# Interface mutations in a minibinder against a Bacillaceae DUF1798 family protein

Target, a DUF1798 family protein from Bacillaceae: MYKVIKKDNNHEQKINRFKESVIKVEMENNILTLSKKLLVDVETAHKRFQLSKEEGVRGDFHSEVKPFADEVKLASDAWRESAGQWIRENRPKNLHANQIETAADYLEVISVQAFFPETSKKRFLDQIQSVEFILNSMIIAVEKTRK

Starting minibinder, 67 residues: MLTREELRRILEAQKRRLGVRTPDEMVRFFLRLRRAEPEGLSPEEAEEYDALLKVAFEAVGEELRRS

Modelled complex:
């Protein structure tokens, strides 16, 4: 009886550890997918900004700005939630929770400002570089823990 | 319904109350208005809300020009 009960408890512990491992891997895969997607969105915003400056014409709100800004917001919010949680749990050395918030805030702003020729080039490019650095730092941090 | 000038006055009053001062804050204010659109609006009310959003979008450009 005692040995059977102990055996059942050990088996349940192994199942729980496996489930936790699967959940961790799924969260990390989601962070990697979203980080890479957001890097593509940043590059899209950068190219669109160049076009805005070259042509001197604002993007169309309904056909261009809204679809892009909404798509970026959806991905950015999901990324912020997952990346923030991951940082709280793993405490990587060179990546902090306030950087996640900064990147999410900048993503929201650049997703709209890219469509305005009036946007400051210096300020826009500084935000792009900051977001790219943070997104790449997130990818590196997650990949280091996965060996 | 409300004219473009009346919508501008409403927008400016809300900007003042919220302390919107920078282009980044104006973008966030615009996006908050977009996301806060009430459900169940009549077609006429929806058109008026869309007109407000267009005025706010133009205000983003104006704020960017000043900075």
């Amino acid at each position: 009886m005692y040995k059977v009960i102990k055996k059942d408890n050990n088996h349940e512990q192994k199942i729980n550890r496996f489930k936790e491992s699967v959940i961790k891997v799924e969260m990390e895969n989601n962070i990697l997918t979203l980080s890479k997607k957001l890097l593509v969105d940043v590059e899209t915003a950068h190219k669109r900004f160049q076009l805005s400056k070259e042509e001197g014409v604002r993007g169309d709100f309904h056909s261009e700005v809204k679809p892009f800004a909404d798509e970026v917001k959806l991905a950015s919010d999901a990324w912020r939630e997952s990346a923030g949680q991951w940082i709280r749990e793993n405490r990587p050395k060179n990546l902090h929770a306030n950087q996640i918030e900064t990147a999410a805030d900048y993503l929201e702003v650049i997703s709209v400002q890219a469509f305005f020729p009036e946007t400051s080039k210096k300020r826009f490019l500084d935000q792009i570089q900051s977001v790219e650095f943070i997104l790449n730092s997130m990818i590196i941090a997650v990949e280091k823990t996965r060996k | 319904m409300l004219t473009r000038e009346e919508l501008r006055r409403i927008l400016e009053a809300q900007k003042r109350r919220l302390g919107v001062r920078t282009p980044d804050e104006m973008v966030r204010f615009f996006l908050r208005l977009r996301r806060a659109e009430p459900e169940g609006l009549s077609p006429e009310e929806a058109e008026e809300y869309d007109a407000l959003l267009k005025v706010a979008f133009e205000a983003v450009g104006e704020e960017l020009r000043r900075s």

The target site combines helices and loops. It includes nonpolar Phe61, Val65, Val109, Val112 and Phe116, along with charged residues such as Arg58, Glu108, Glu118 and Arg123. The binder meets it with its second and third helices.

All structures and outcomes here are computed predictions, with no affinity measurements behind them. Each variant is built on and compared with the incumbent, the best design so far, and its mutations carry forward only if it replaces that design.

## 1. Gly61→Phe and Arg65→Tyr

In binder helix 3, Gly61 grazes target Arg58, Phe116 and Glu118, while Arg65 forms a salt bridge with target Glu118 and lies near target Arg58. The double mutation is computed to be unfavorable. No reliable pose emerges, so crowding by the new rings and loss of the salt bridge are only possible explanations.

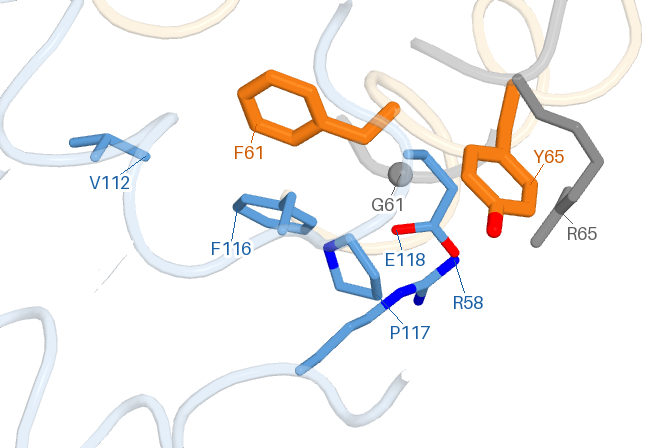
Gly61→Phe and Arg65→Tyr are overlaid on the earlier pose near target Arg58, Phe116 and Glu118, with old side chains gray, new ones orange and target residues blue. Throughout, dashed lines are the polar contacts of just the one model drawn; some don't hold up in repeat predictions, and the text doesn't count them.

## 2. Asp24→Leu and Phe30→Ile

Asp24, in binder helix 2, touches target Val109, hydrogen-bonds to target Gln113 and Gln127, and pairs with target Arg123. Binder Phe30 rests against target Phe61. The variant is predicted to bind more weakly, and its placement is uncertain. Losing either the carboxylate or the aromatic ring could be responsible.

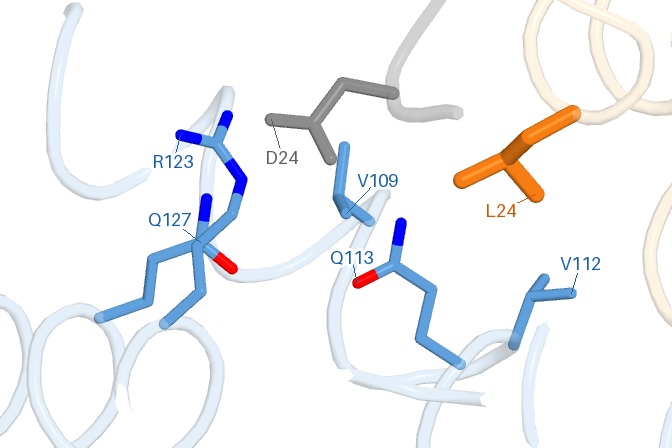
Asp24→Leu is overlaid on the earlier pose beside target Gln113, Arg123 and Gln127.

## 3. Phe57→Arg

Phe57, in binder helix 3, sits against target Phe61, Val65 and Phe116. Arginine here is computed to be strongly unfavorable. The complex cannot be modelled with confidence, plausibly because a flexible, charged side chain is costly to bury among these nonpolar groups.

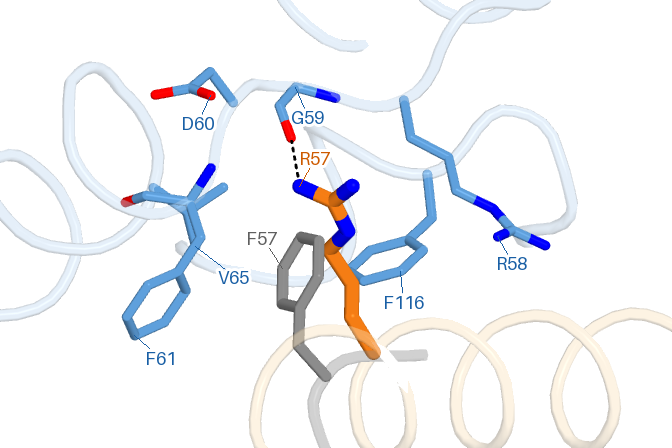
Phe57→Arg is shown with target Phe61, Val65 and Phe116.

## 4. Asp24→Ser and Arg28→Phe

Both original helix 2 residues touch target Val109, and Asp24 also makes polar contacts with target Gln113, Arg123 and Gln127. Weaker binding is predicted, with no dependable pose. Serine cannot keep the salt bridge to target Arg123, but its effect is inseparable from that of the added ring.

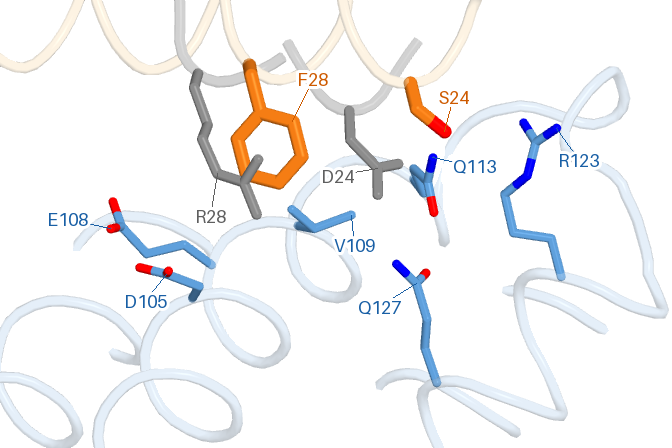
Asp24→Ser and Arg28→Phe appear with target Asp105, Val109, Gln113 and Arg123.

## 5. Leu31→Val and Val60→Ile

Binder Leu31, in helix 2, contacts target Glu108 and Val112, while binder Val60, in helix 3, contacts target Phe116. This variant is predicted to bind much more tightly and becomes the incumbent.

Val31 keeps both partners and adds target Val109, and Ile60 stays on target Phe116. Elsewhere, binder Pro23 and Val27 gain contact with target Glu118 and Phe116, respectively, and binder Arg34 no longer lies near the like charge of target Lys66. Binder Asp24 packs against target Arg123 but leaves target Val109 and Gln127. Trimming one side chain and enlarging the other may seat the helices better, although neither mutation can be credited alone.

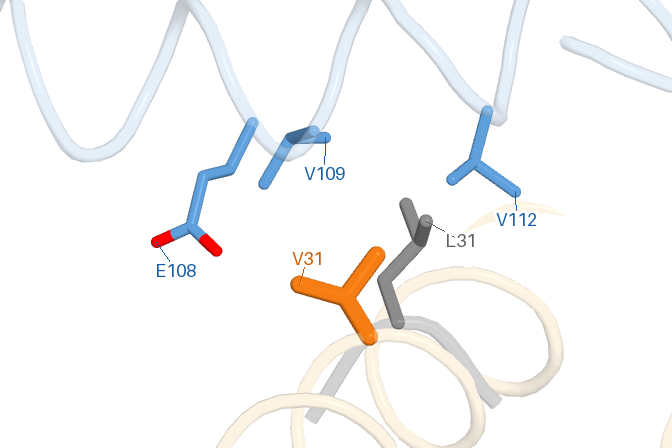
Leu31→Val is shown by target Glu108, Val109 and Val112, with the old binder overlaid on the new pose.

## 6. Arg65→Glu

In the incumbent, binder Arg65 lies near target Arg58, another positive residue. The charge reversal is computed to be unfavorable. Glu65 forms a salt bridge with target Arg58 but approaches negative target Glu118, apparently trading one repulsion for another. Binder Val27 also exchanges its contacts with target Gln113 and Phe116 for target Val109.

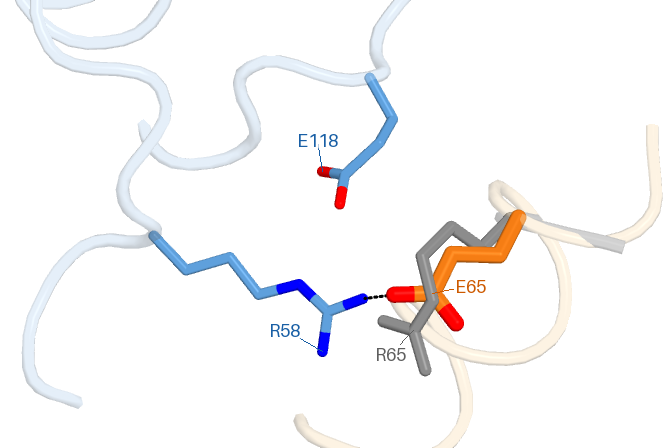
Arg65→Glu is shown by target Arg58 and Glu118, with the old binder overlaid on the new pose.

## 7. Phe57→Met

Binder Phe57 now touches target Arg58 as well as target Phe61, Val65 and Phe116. With methionine, the design is predicted to bind far more weakly and has no well-defined pose. Hydrophobicity alone seems insufficient, suggesting that this patch prefers a flat, rigid ring.

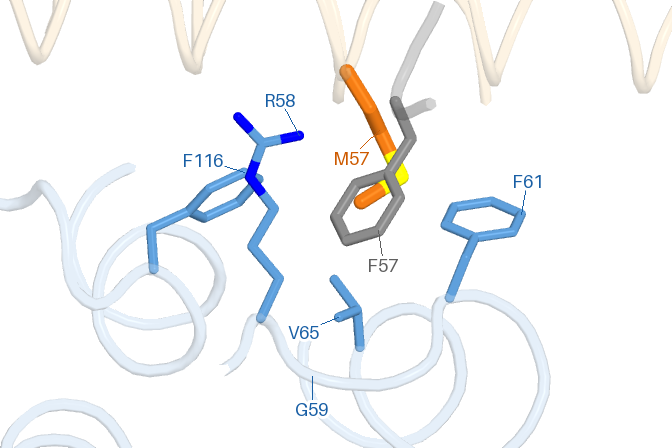
Phe57→Met appears among target Arg58, Phe61, Val65 and Phe116.

## 8. Asp24→Asn

The incumbent's Asp24 hydrogen-bonds to the backbone of target Ser120 and lies against target Arg123 in a salt bridge. The mutation is computed to be highly unfavorable. The pose shifts, leaving Asn24 touching target Val109 and hydrogen-bonded to target Gln113. Since asparagine is close to aspartate in size, the lost charge is the likely cause, consistent with the leucine and serine variants.

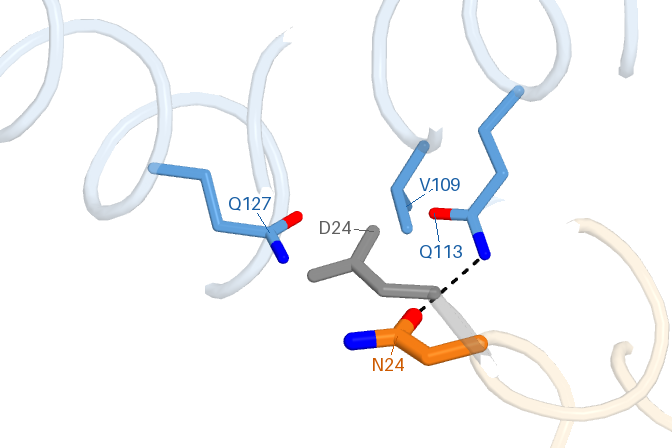
Asp24→Asn is shown near target Val109, Gln113 and Gln127, with the old binder overlaid on the new pose.

## 9. Phe30→Leu

Binder Phe30 spans target Phe61 and Val112. Predicted binding is much weaker with leucine. Leu30 only brushes target Val112 and misses target Phe61, so the ring's reach and broad face are probably needed to engage both.

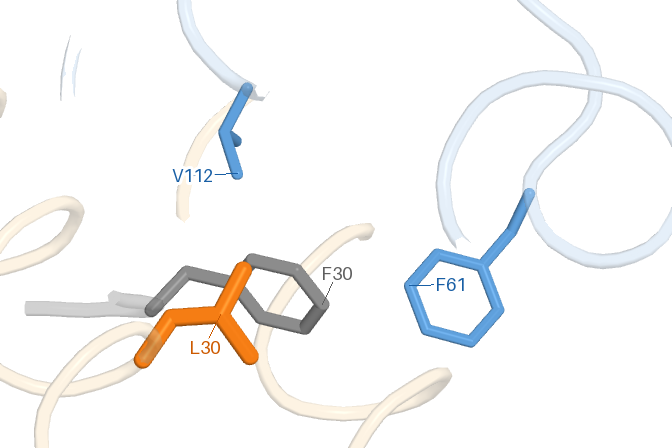
Phe30→Leu is drawn with target Phe61 and Val112.

## 10. Leu64→Phe

Near the end of binder helix 3, Leu64 contacts target Phe116 and Glu118. Phenylalanine is computed to be favorable and is carried forward. Phe64 retains those partners and reaches target Thr119, suggesting that the larger side chain covers this loop more fully. Binder Pro23 and Val27 meanwhile lose their respective contacts with target Glu118 and Phe116.

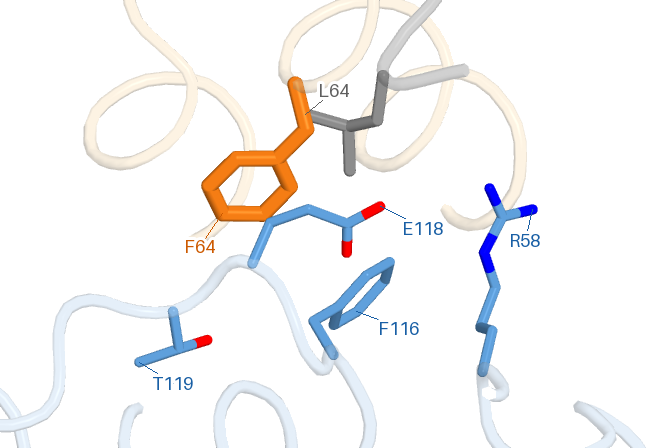
Leu64→Phe is shown beside target Phe116, Glu118 and Thr119.

## 11. Ile60→Tyr

Binder Ile60 leans on target Phe116. The tyrosine variant is predicted to bind far more weakly. It cannot be placed reliably, perhaps because a long ring with a polar tip does not fit a space that accepts valine or isoleucine.

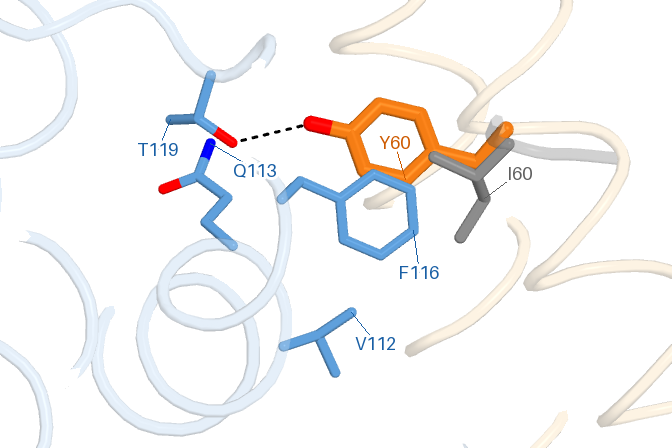
Ile60→Tyr appears with target Val112, Gln113, Phe116 and Thr119.

## 12. Arg28→Leu and Glu58→Lys

Binder Arg28 forms a salt bridge with target Asp105 and touches target Val109, whereas binder Glu58, in helix 3, has no consistent target partner. Together the mutations are computed to be strongly unfavorable, and no trustworthy pose results. The lost salt bridge is a plausible cause, but the charge reversal at position 58 may also contribute.

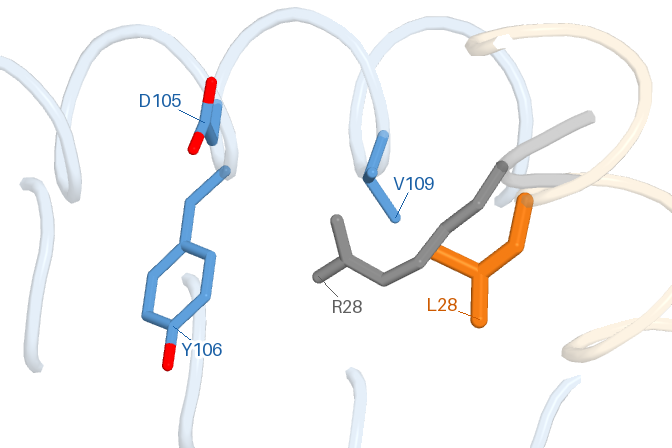
Arg28→Leu is drawn near target Asp105, Tyr106 and Val109.

## 13. Phe57→Tyr

The ring of binder Phe57 contacts target Arg58, Phe61, Val65 and Phe116. Predicted binding is essentially unchanged with tyrosine, and the incumbent keeps phenylalanine. Tyr57 preserves the nonpolar partners and hydrogen-bonds to the backbone of target Gly59, while contacts with target Arg58 and Thr119 lapse, the latter from binder Phe64. Set beside arginine and methionine, this points to the ring as the important feature.

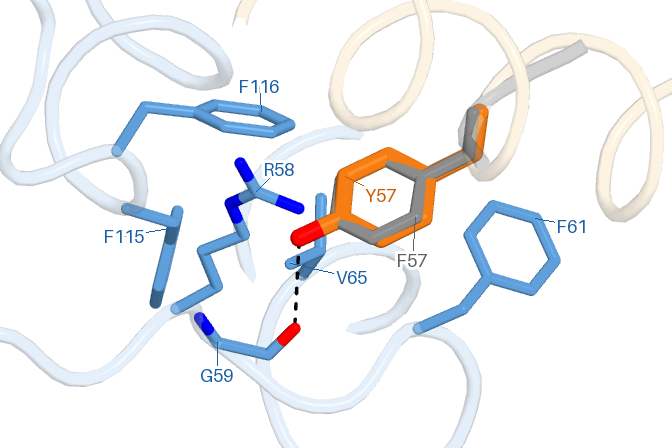
Phe57→Tyr is shown with target Gly59, Phe61, Val65 and Phe116.

## 14. Ala59→Met

Ala59, in binder helix 3, makes no persistent contact with the target. The methionine variant is predicted to bind more tightly and takes over as the incumbent. Met59 has no regular target partner either, so the contacts do not explain the gain.

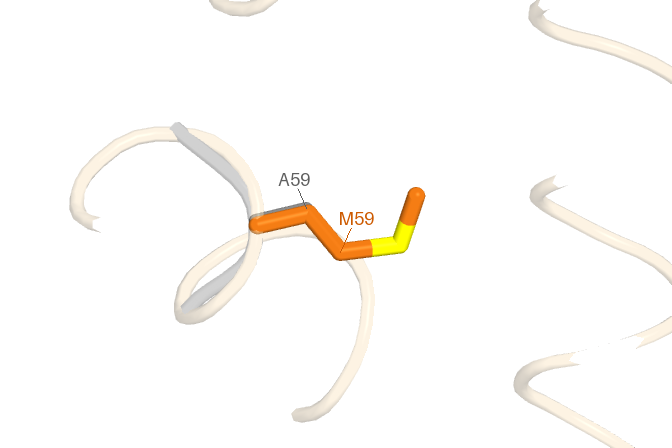
Ala59→Met is shown with no target residue close enough to draw.

## 15. Phe30→Ile and Asp50→Val

Binder Phe30 touches target Phe61 and Val112, and binder Asp50, in helix 3, rests on and hydrogen-bonds to target His62. The pair is computed to be unfavorable. Ile30 makes no lasting target contact, and Val50 meets target Lys66 instead of His62. Binder Arg35 also loses its salt bridge to target Asp77. The missing ring echoes Phe30→Leu, but the lost hydrogen bond may matter too.

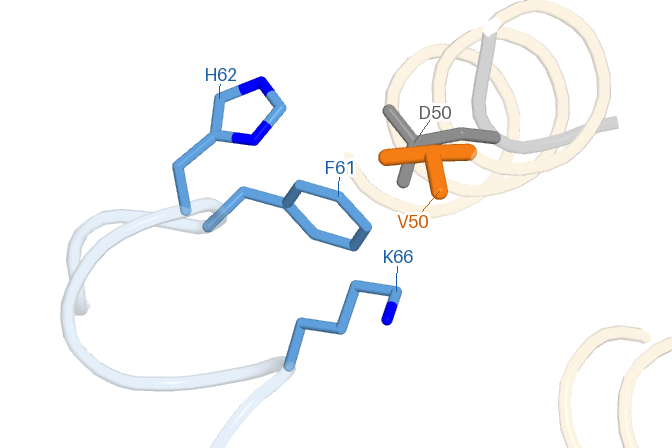
Asp50→Val appears beside target Phe61, His62 and Lys66.

## 16. Ile60→Phe

Binder Ile60 still lies against target Phe116. Phenylalanine is computed to be highly unfavorable. Phe60 holds no stable target contact, and binder Phe64 loses target Thr119. As both phenylalanine and tyrosine fare poorly, ring bulk or shape is a likelier obstacle than the hydroxyl group.

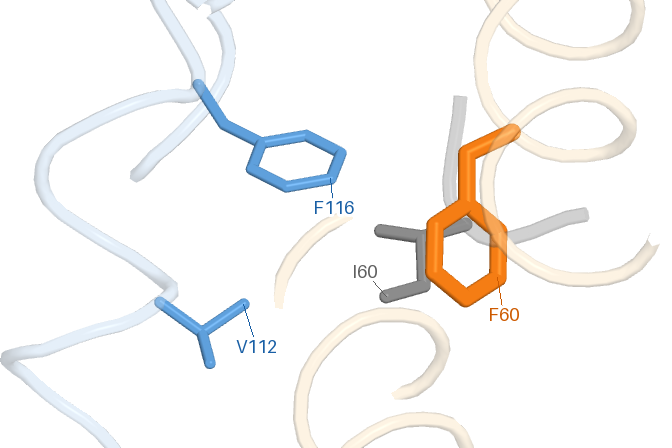
Ile60→Phe is drawn with target Val112 and Phe116.

## The best design and what the target favors

The best design overall: MLTREELRRILEAQKRRLGVRTPDEMVRFFVRLRRAEPEGLSPEEAEEYDALLKVAFEMIGEEFRRS

It carries Leu31→Val, Ala59→Met, Val60→Ile and Leu64→Phe. Its interface is confidently modelled, and it is predicted to bind much more tightly than the starting design.

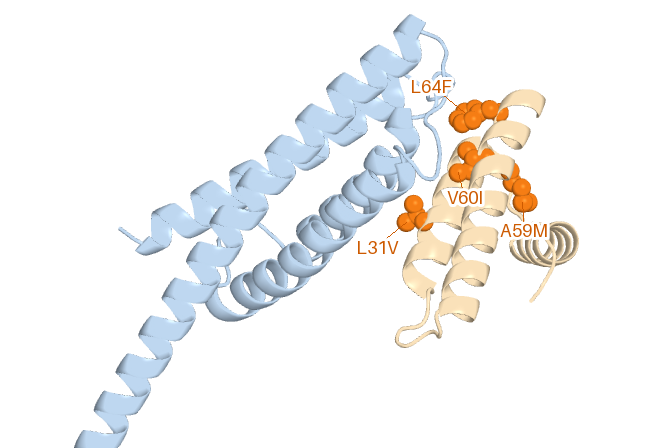
The final complex shows the target in pale blue, the binder in pale orange, and side chains that differ from the start as orange spheres.

The predictions favor aromatic rings at binder positions 30, 57 and 64. Phe30 bridges target Phe61 and Val112, phenylalanine or tyrosine at 57 covers target Phe61, Val65 and Phe116, and Phe64 lies along the target loop at Phe116, Glu118 and Thr119. Compact, branched side chains suit binder positions 31 and 60, where valine and isoleucine are favored as a pair. Binder Met59 helps for reasons that remain unclear.

Around this core, the predictions favor a negative charge at binder position 24, facing target Arg123. Keeping binder Arg28 opposite target Asp105 and binder Asp50 opposite target His62 also looks prudent, although the evidence comes only from double mutations. The predictions argue against neutralizing position 24, replacing the rings at 30 or 57 with nonaromatic side chains, placing a ring at 60, or putting glutamate at 65.